User: Which surface of the target, a flavodoxin-like domain-containing protein, does this 66-residue minibinder cover?

Target: MNRAVVYYSLSGNTKEAAKVIARKLGAKIFEIDLVKPLPKNTVRQMIVGGMQSTFGRRPKIKGVPDNIDYYDEIILGMPVWAGMPASPVNTFIKNYGVADKIDAVFTFSGGGDNDRCLLQLSKSLKNLKNQVALADRNSNAAKDNQEKLEKFVMSIK

Starting binder: GEEEAERLLSELERGMPEYADIGEVDDDLDDLLADIQVSLLKFFKENPEAKENRARFERTLRKYFP

The predicted pose of the binder on its target:
Amino acid sequence: MNRAVVYYSLSGNTKEAAKVIARKLGAKIFEIDLVKPLPKNTVRQMIVGGMQSTFGRRPKIKGVPDNIDYYDEIILGMPVWAGMPASPVNTFIKNYGVADKIDAVFTFSGGGDNDRCLLQLSKSLKNLKNQVALADRNSNAAKDNQEKLEKFVMSIK
Amino acid sequence: GEEEAERLLSELERGMPEYADIGEVDDDLDDLLADIQVSLLKFFKENPEAKENRARFERTLRKYFP
Repeated sequence: MNRAVVYYSLSGNTKEAAKVIARKLGAKIFEIDLVKPLPKNTVRQMIVGGMQSTFGRRPKIKGVPDNIDYYDEIILGMPVWAGMPASPVNTFIKNYGVADKIDAVFTFSGGGDNDRCLLQLSKSLKNLKNQVALADRNSNAAKDNQEKLEKFVMSIK
Repeated sequence: GEEEAERLLSELERGMPEYADIGEVDDDLDDLLADIQVSLLKFFKENPEAKENRARFERTLRKYFP
């Protein structure tokens, strides 16, 4: 079983969880990112990021390995923007022929909710078996992250 | 002023449907629509009495951001 963790991270939350998941599963880890960065100004960043996610935009991305087809299972990590998957994730799912291999997702949001995001992801990820909704480190809900993450990893093993 | 806010609202109302219909985004359209929204937010913060134009702004956003 050749597993990869693929993730996009804006503020570092998703990156930290991705490292833990990859270590515990013995998976390779790959960060994807936008070719054109979001604006650095916080308000502009929220507006552009929110528009892209709301409308299902597929901005150009980098960091997908040339050998992505080698992997049997992909665990996909993302922040939730405006209740939707962060826009680089849309590009990864749609443009790299990997949708059927993505059987687990983990998400970060301010409140630790991902219901709407999961409904959207389910339209493309027909083999999705496991998911976990984690909360941003500055939220009170983040104290449950470790237990949720452990259960998520156990469910994949 | 209020005339500039109405011009920006008209540009937002025209641009948001185009943004929603385009599969690949021109980076300039992202920047334009973000600039318009930032300018309108600043205008409404500075002009709380402009309630009709604020309602128009909020209706446009709610149509595209539920």

Advisor: It covers a helical stretch bearing the target's nonpolar Ile47, Val48, Met51 and Phe55, bordered by the positively charged Lys36, Arg44 and Arg57. All structures and outcomes here are computed predictions, with no experiment to confirm them.

User: The binder's loop residue Val25 rests against target Arg57. Should Val25Asp be expected to bind worse than the starting design?

Advisor: Yes, far worse in the prediction, so valine stays. The variant has no reliable placement on the target. Despite the nearby positive charge, this position may need nonpolar contact more than an acid.

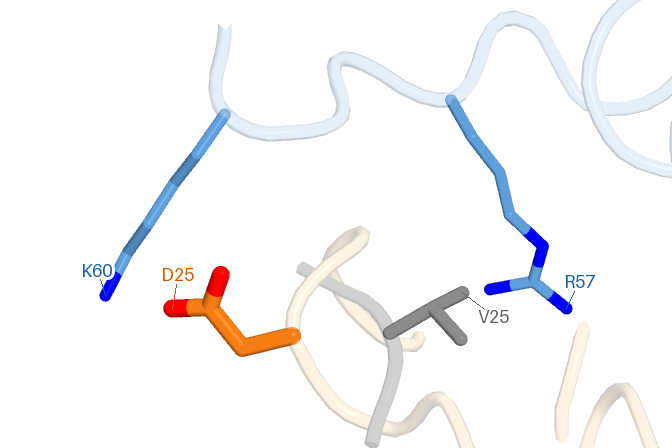
Val25Asp near target Arg57 and Lys60, with the old side chain gray, the new one orange and target residues blue. Only one of the repeated predictions is pictured each time, with dashes for its possible hydrogen bonds; a bond that most other predictions lack is treated as absent in the text.

User: Ala34, in binder helix 2, only grazes target Arg44, Ile47, Val48 and Met51. Is Ala34Glu predicted to be a weaker or stronger partner?

Advisor: Much weaker, it appears, and no clear binding arrangement emerges. Alanine probably lets the helices sit close, leaving little room for a long, charged side chain.

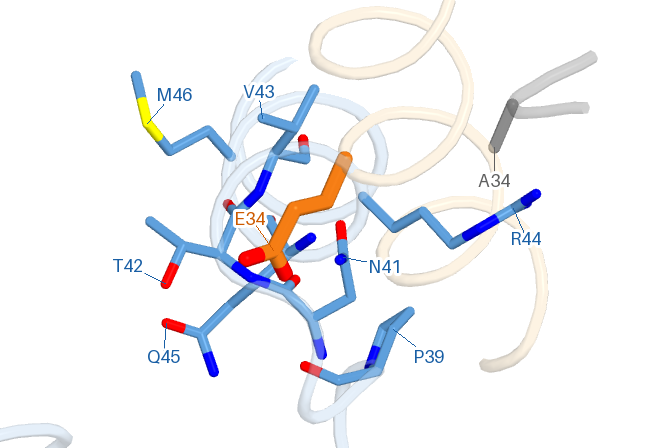
Ala34Glu, overlaid on the earlier pose, near target Val43, Arg44 and Gln45.

User: Leu33, in the same helix, contacts target Met51. Would Leu33Pro hurt the binder's predicted grip?

Advisor: Yes, it should weaken it greatly, leaving the binder's placement uncertain. Proline lacks the backbone hydrogen that a helix uses for bonding, so it likely distorts helix 2 while removing a nonpolar contact.

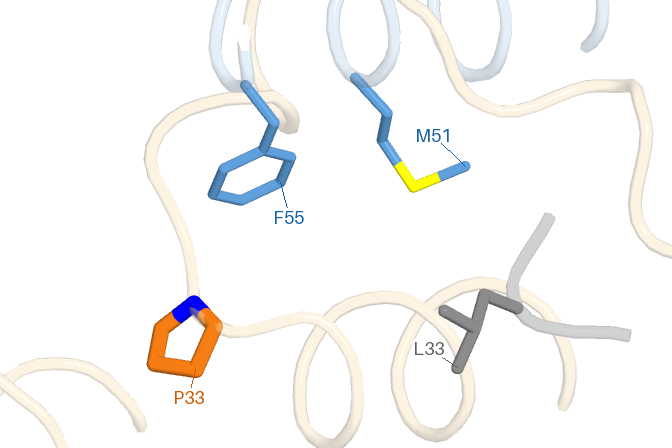
Leu33Pro, overlaid on the earlier pose, with target Met51 and Phe55.

User: Phe65, in the binder's tail, touches target Met51 and Thr54. Explain whether Phe65Tyr gains or loses affinity.

Advisor: It gains a great deal of predicted affinity and becomes the best design so far. Tyr65 keeps the Thr54 contact, and a backbone hydrogen bond to target Arg57 shifts from binder Ile22 to Glu24. A more polar ring may suit this edge, though no specific hydroxyl bond explains the gain.

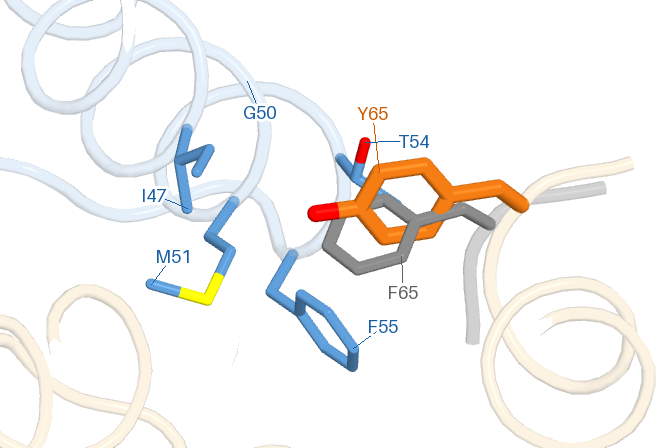
Phe65Tyr with target Met51, Thr54 and Phe55.

User: Asp27, in binder helix 2, leans on target Lys36 and forms a salt bridge with it. Classify Asp27Tyr as affinity-enhancing, affinity-reducing or neutral.

Advisor: Strongly affinity-reducing, by prediction, against the Phe65Tyr design. No dependable complex emerges. In this sequence, tyrosine apparently cannot make up for the lost charge pair.

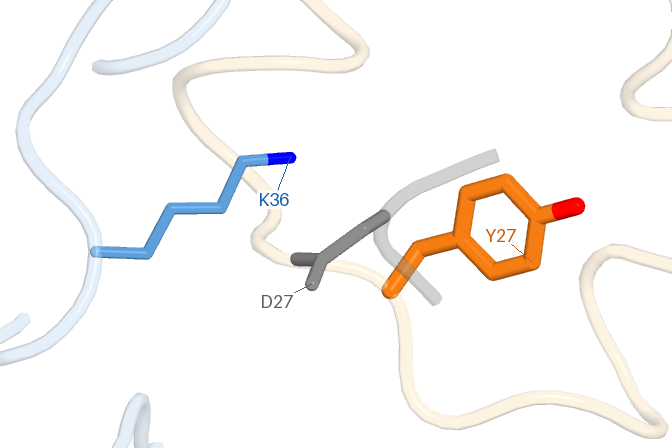
Asp27Tyr, overlaid on the earlier pose, with target Lys36.

User: Asp30, in binder helix 2, touches target Val48 and hydrogen-bonds to Gln52. True or false: Asp30Glu would boost affinity.

Advisor: False; predicted affinity goes down. Glu30 keeps both interactions and also presses against Gln52, while binder Ile22 regains its bond to target Arg57 and binder Tyr65 reaches target Met51. These contacts don't explain the drop, though the longer acid may fit less comfortably.

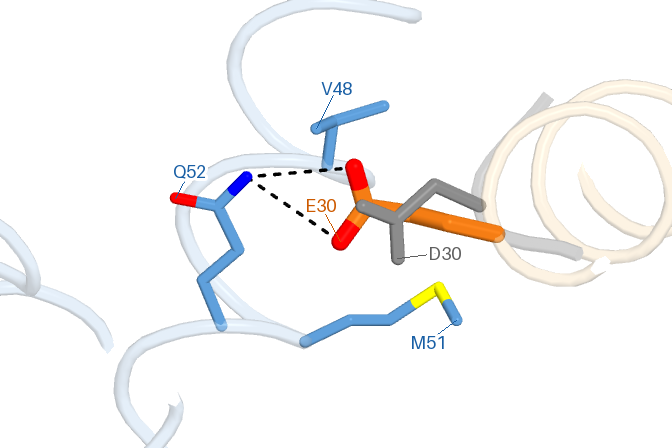
Asp30Glu with target Val48, Met51 and Gln52.

User: Ile22, in binder helix 1, now only brushes target Arg57, and Gln37, in helix 2, lies against target Ile47. Should Ile22Asp/Gln37Ile bind worse than the best design so far?

Advisor: Yes, it is predicted to bind far worse, with no trustworthy pose. Either substitution could be responsible, since they arrive together.

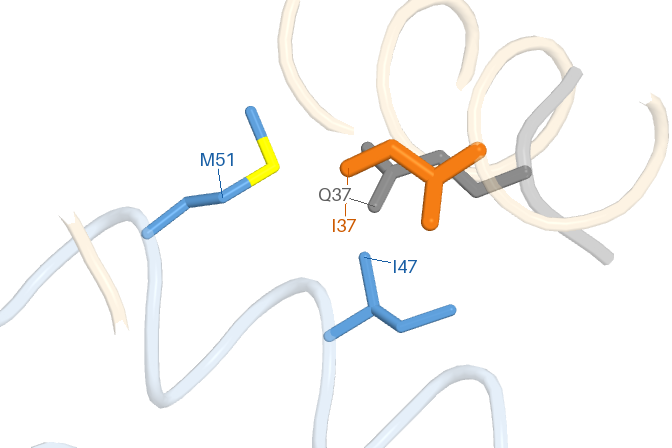
Gln37Ile with target Ile47 and Met51.

User: With binder Ile22 making only that light contact, is Ile22Ser a weaker or stronger partner?

Advisor: Much weaker, the prediction suggests. Ser22 makes both backbone and side-chain hydrogen bonds to target Arg57, and binder Tyr65 adds contact with target Met51, so the contacts don't account for the loss. Isoleucine's bulk may support the binder's own shape.

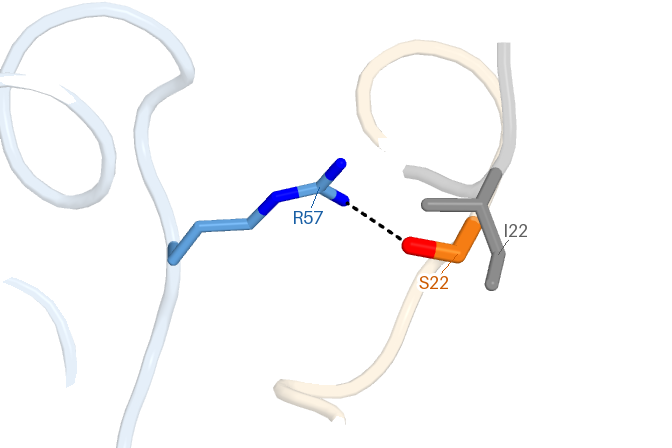
Ile22Ser beside target Arg57.

User: The binder's loop residue Glu24 has a backbone hydrogen bond to target Arg57. Would Glu24Arg hurt the grip?

Advisor: Yes, modelled binding weakens sharply. Arg24 lies close to target Arg58, so repulsion between like charges is a likely cause.

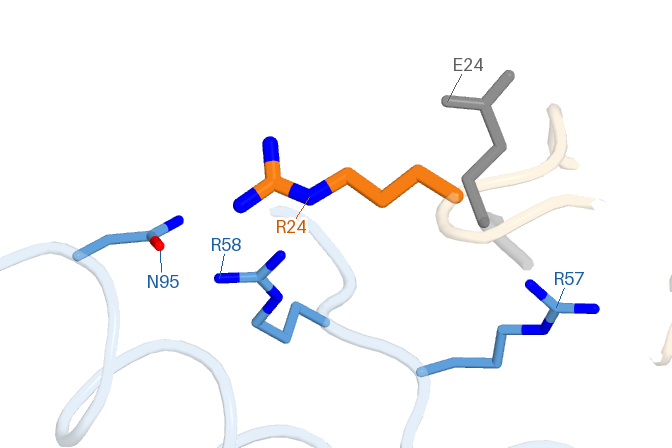
Glu24Arg with target Arg57, Arg58 and Asn95.

User: Besides that Glu24 bond, the binder has a salt bridge from Asp35, in helix 2, to target Arg44. Does Glu24Arg/Asp35His gain or lose affinity?

Advisor: It loses heavily in predicted affinity and has no settled placement. Removing two acids probably suits this positive surface poorly, but Glu24Arg is already damaging alone, so the part played by Asp35His is unclear.

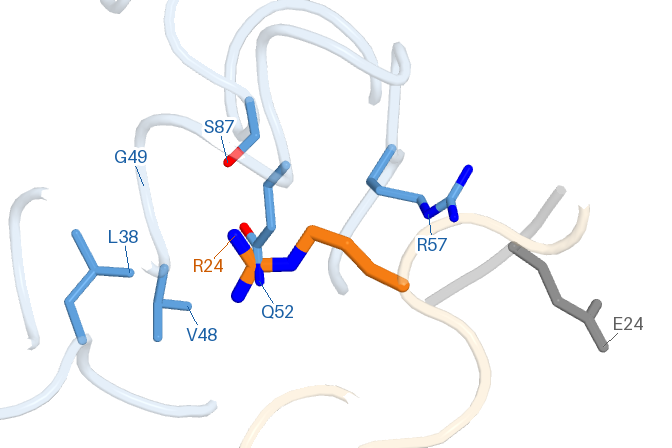
Glu24Arg, overlaid on the earlier pose, near target Val48, Gln52 and Arg57.

User: Leu41, in binder helix 2, just reaches target Val43 and Ile47. Is Leu41Val affinity-enhancing, affinity-reducing or neutral?

Advisor: Strongly affinity-reducing, as computed. Val41 makes no consistent target contact, although binder Tyr65 picks up target Met51. Valine is shorter and less suited to helices, so it may loosen the packing or the helix itself.

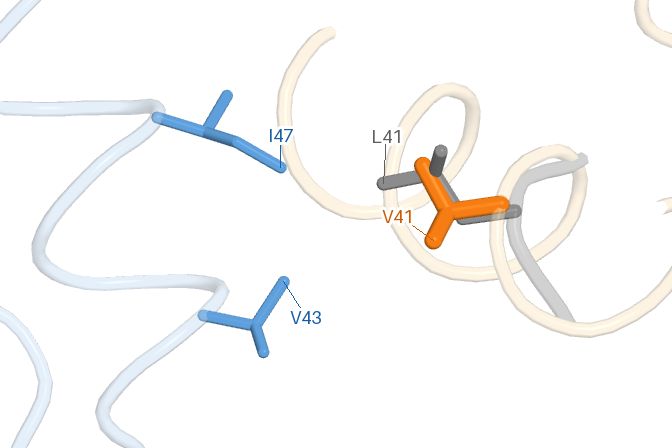
Leu41Val with target Val43 and Ile47.

User: Ala20, in binder helix 1, sits against target Phe55. True or false: Ala20Arg would boost affinity.

Advisor: True, predicted affinity goes up, and Ala20Arg/Phe65Tyr is now the best design so far. Arg20 touches the same Phe55 and adds no new partner. Its long, positively charged side chain may interact more favorably with the aromatic ring.

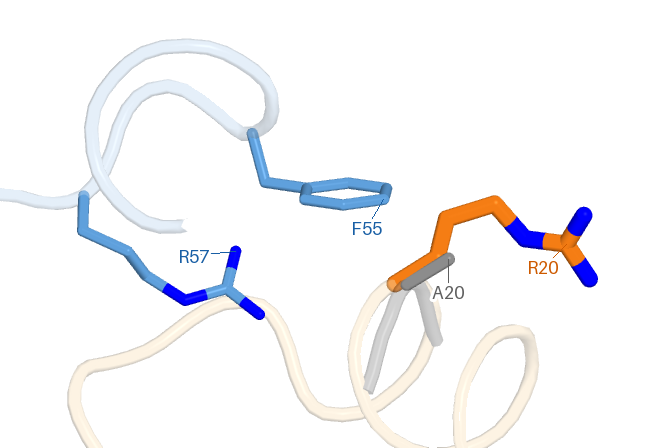
Ala20Arg with target Phe55 and Arg57.

User: In this design, binder Asp27 still contacts target Lys36 and pairs with its charge. Should Asp27Tyr bind worse here?

Advisor: Yes, far worse by prediction, again without a reliable pose. Arg20 seemingly does not help the binder tolerate the exchange.

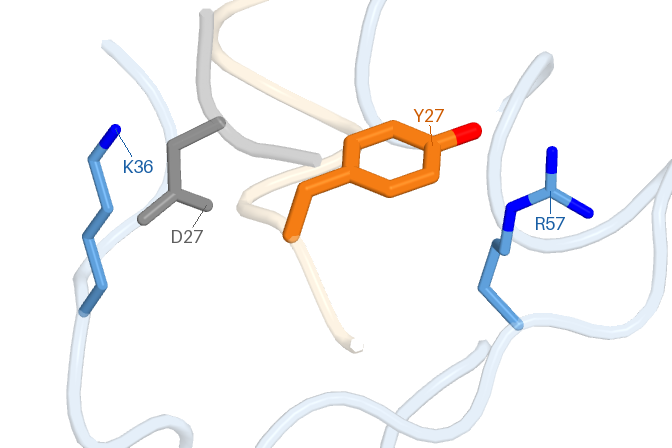
Asp27Tyr, overlaid on the earlier pose, with target Lys36 and Arg57.

User: Pro17, in binder helix 1, has no lasting target contact, while Asp27 has that salt bridge. Is Pro17Ala/Asp27Tyr a weaker or stronger partner?

Advisor: Stronger, it appears from the prediction, and both substitutions join the best design so far. Tyr27 lies against target Lys36 and Pro59 and hydrogen-bonds to the backbone of Lys60, while binder Val25 loses contact with target Arg57.

Only Pro17Ala separates this from the previous step, yet Ala17 has no steady contact either. Removing proline may let helix 1 and the following loop settle so that tyrosine fits. The effect of Pro17Ala alone is unknown.

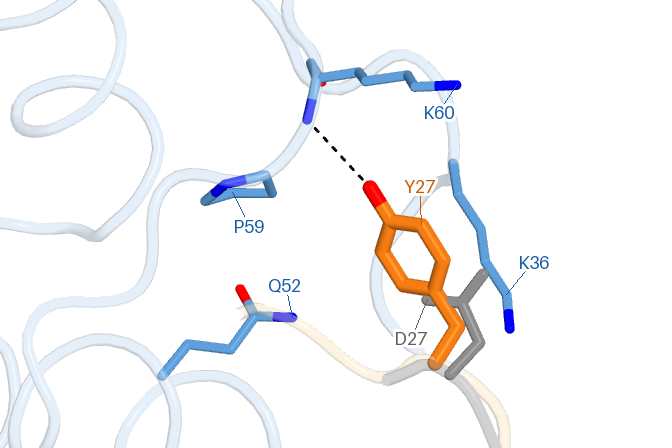
Asp27Tyr with target Lys36, Gln52, Pro59 and Lys60.

User: Binder Tyr65 now touches target Met51 and Thr54. Would Tyr65Arg hurt the grip?

Advisor: No, predicted binding holds about steady, and tyrosine stays. Arg65 comes near the like charge of target Arg116, and binder Tyr64 leaves target Phe55, but binder Pro66 gains contact with target Thr54 and Phe55. The tail may rearrange enough to offset its losses.

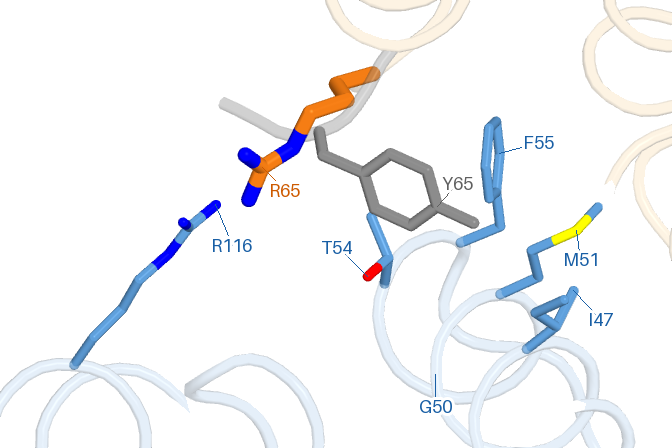
Tyr65Arg with target Met51, Thr54, Phe55 and Arg116.

User: Binder Asp30 meets target Val48 and Gln52, and binder Leu33 meets target Met51. Explain whether Asp30Glu/Leu33Tyr gains or loses affinity.

Advisor: It loses predicted affinity. Both positions keep their partners, and binder Val25 and Tyr65 gain contact with target Arg57 and Gly50, respectively. However, binder Tyr27 loses target Pro59 and Lys60, and binder Asp31 loses its salt bridge to target Lys36. The larger side chains may shift helix 2. Asp30Glu is unfavorable alone in an earlier design, so the blame cannot be assigned to Leu33Tyr.

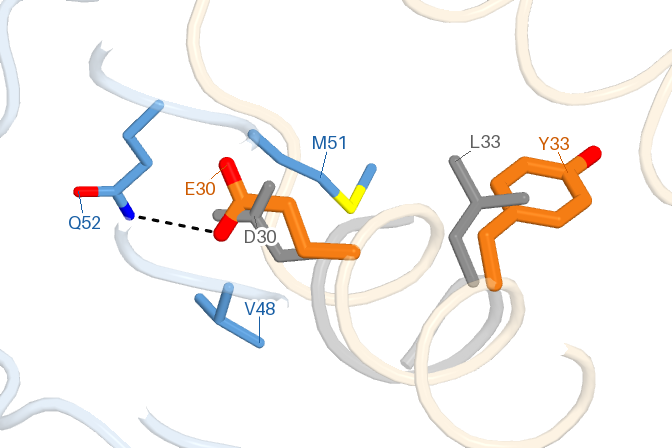
Asp30Glu/Leu33Tyr with target Val48, Met51 and Gln52.

User: Tyr19, in binder helix 1, contacts target Met51, Phe55 and Arg57, with a backbone hydrogen bond to Arg57. True or false: Tyr19Leu would boost affinity.

Advisor: False; computed affinity falls steeply. Leu19 keeps the same partners and the bond, so those don't explain the fall. The broad aromatic ring may fill this space better.

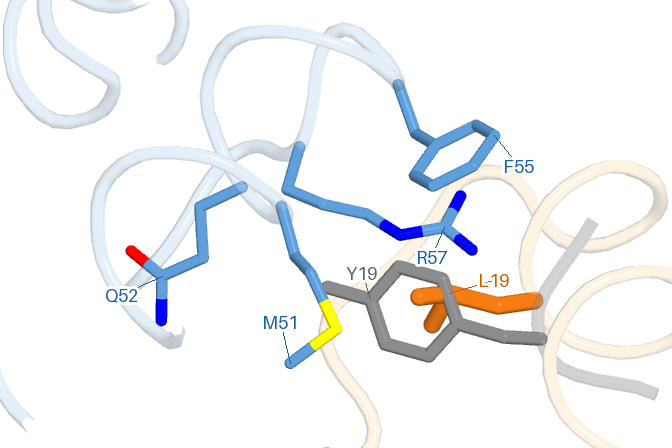
Tyr19Leu with target Met51, Gln52, Phe55 and Arg57.

User: Which design is best overall, and what does this target want from a binder?

Advisor: The best is Pro17Ala/Ala20Arg/Asp27Tyr/Phe65Tyr, predicted to bind far better than the start, with a confidently modelled interface.

Final binder: GEEEAERLLSELERGMAEYRDIGEVDYDLDDLLADIQVSLLKFFKENPEAKENRARFERTLRKYYP

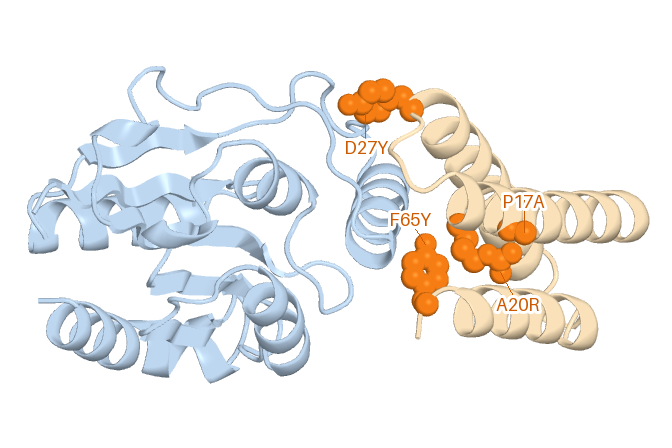
The final complex, with the target pale blue, the binder pale orange and the substituted side chains as orange spheres.

The predictions favor a largely nonpolar center. Binder Met16, Tyr19, Leu33 and Tyr64 cover the target's Met51 and Phe55 patch, while binder Gln37 and Val38 meet target Ile47 and Arg44. On the binder, tyrosine is preferred to leucine at 19 and arginine to alanine at 20. At 65, tyrosine beats phenylalanine, and arginine does about as well as tyrosine.

Around that center, the favored design keeps its acids: Glu24 by target Arg57, the short Asp30 at target Gln52, Asp31 at target Lys36 and Asp35 at target Arg44. Binder Tyr27 is favored only alongside Ala17.

The predictions also favor keeping the binder's Ala34 small and retaining Ile22, Val25 and Leu41, even where their contacts look minor. They argue against proline within helix 2, positive charge near target Arg58, and assuming that extra contacts will improve predicted binding.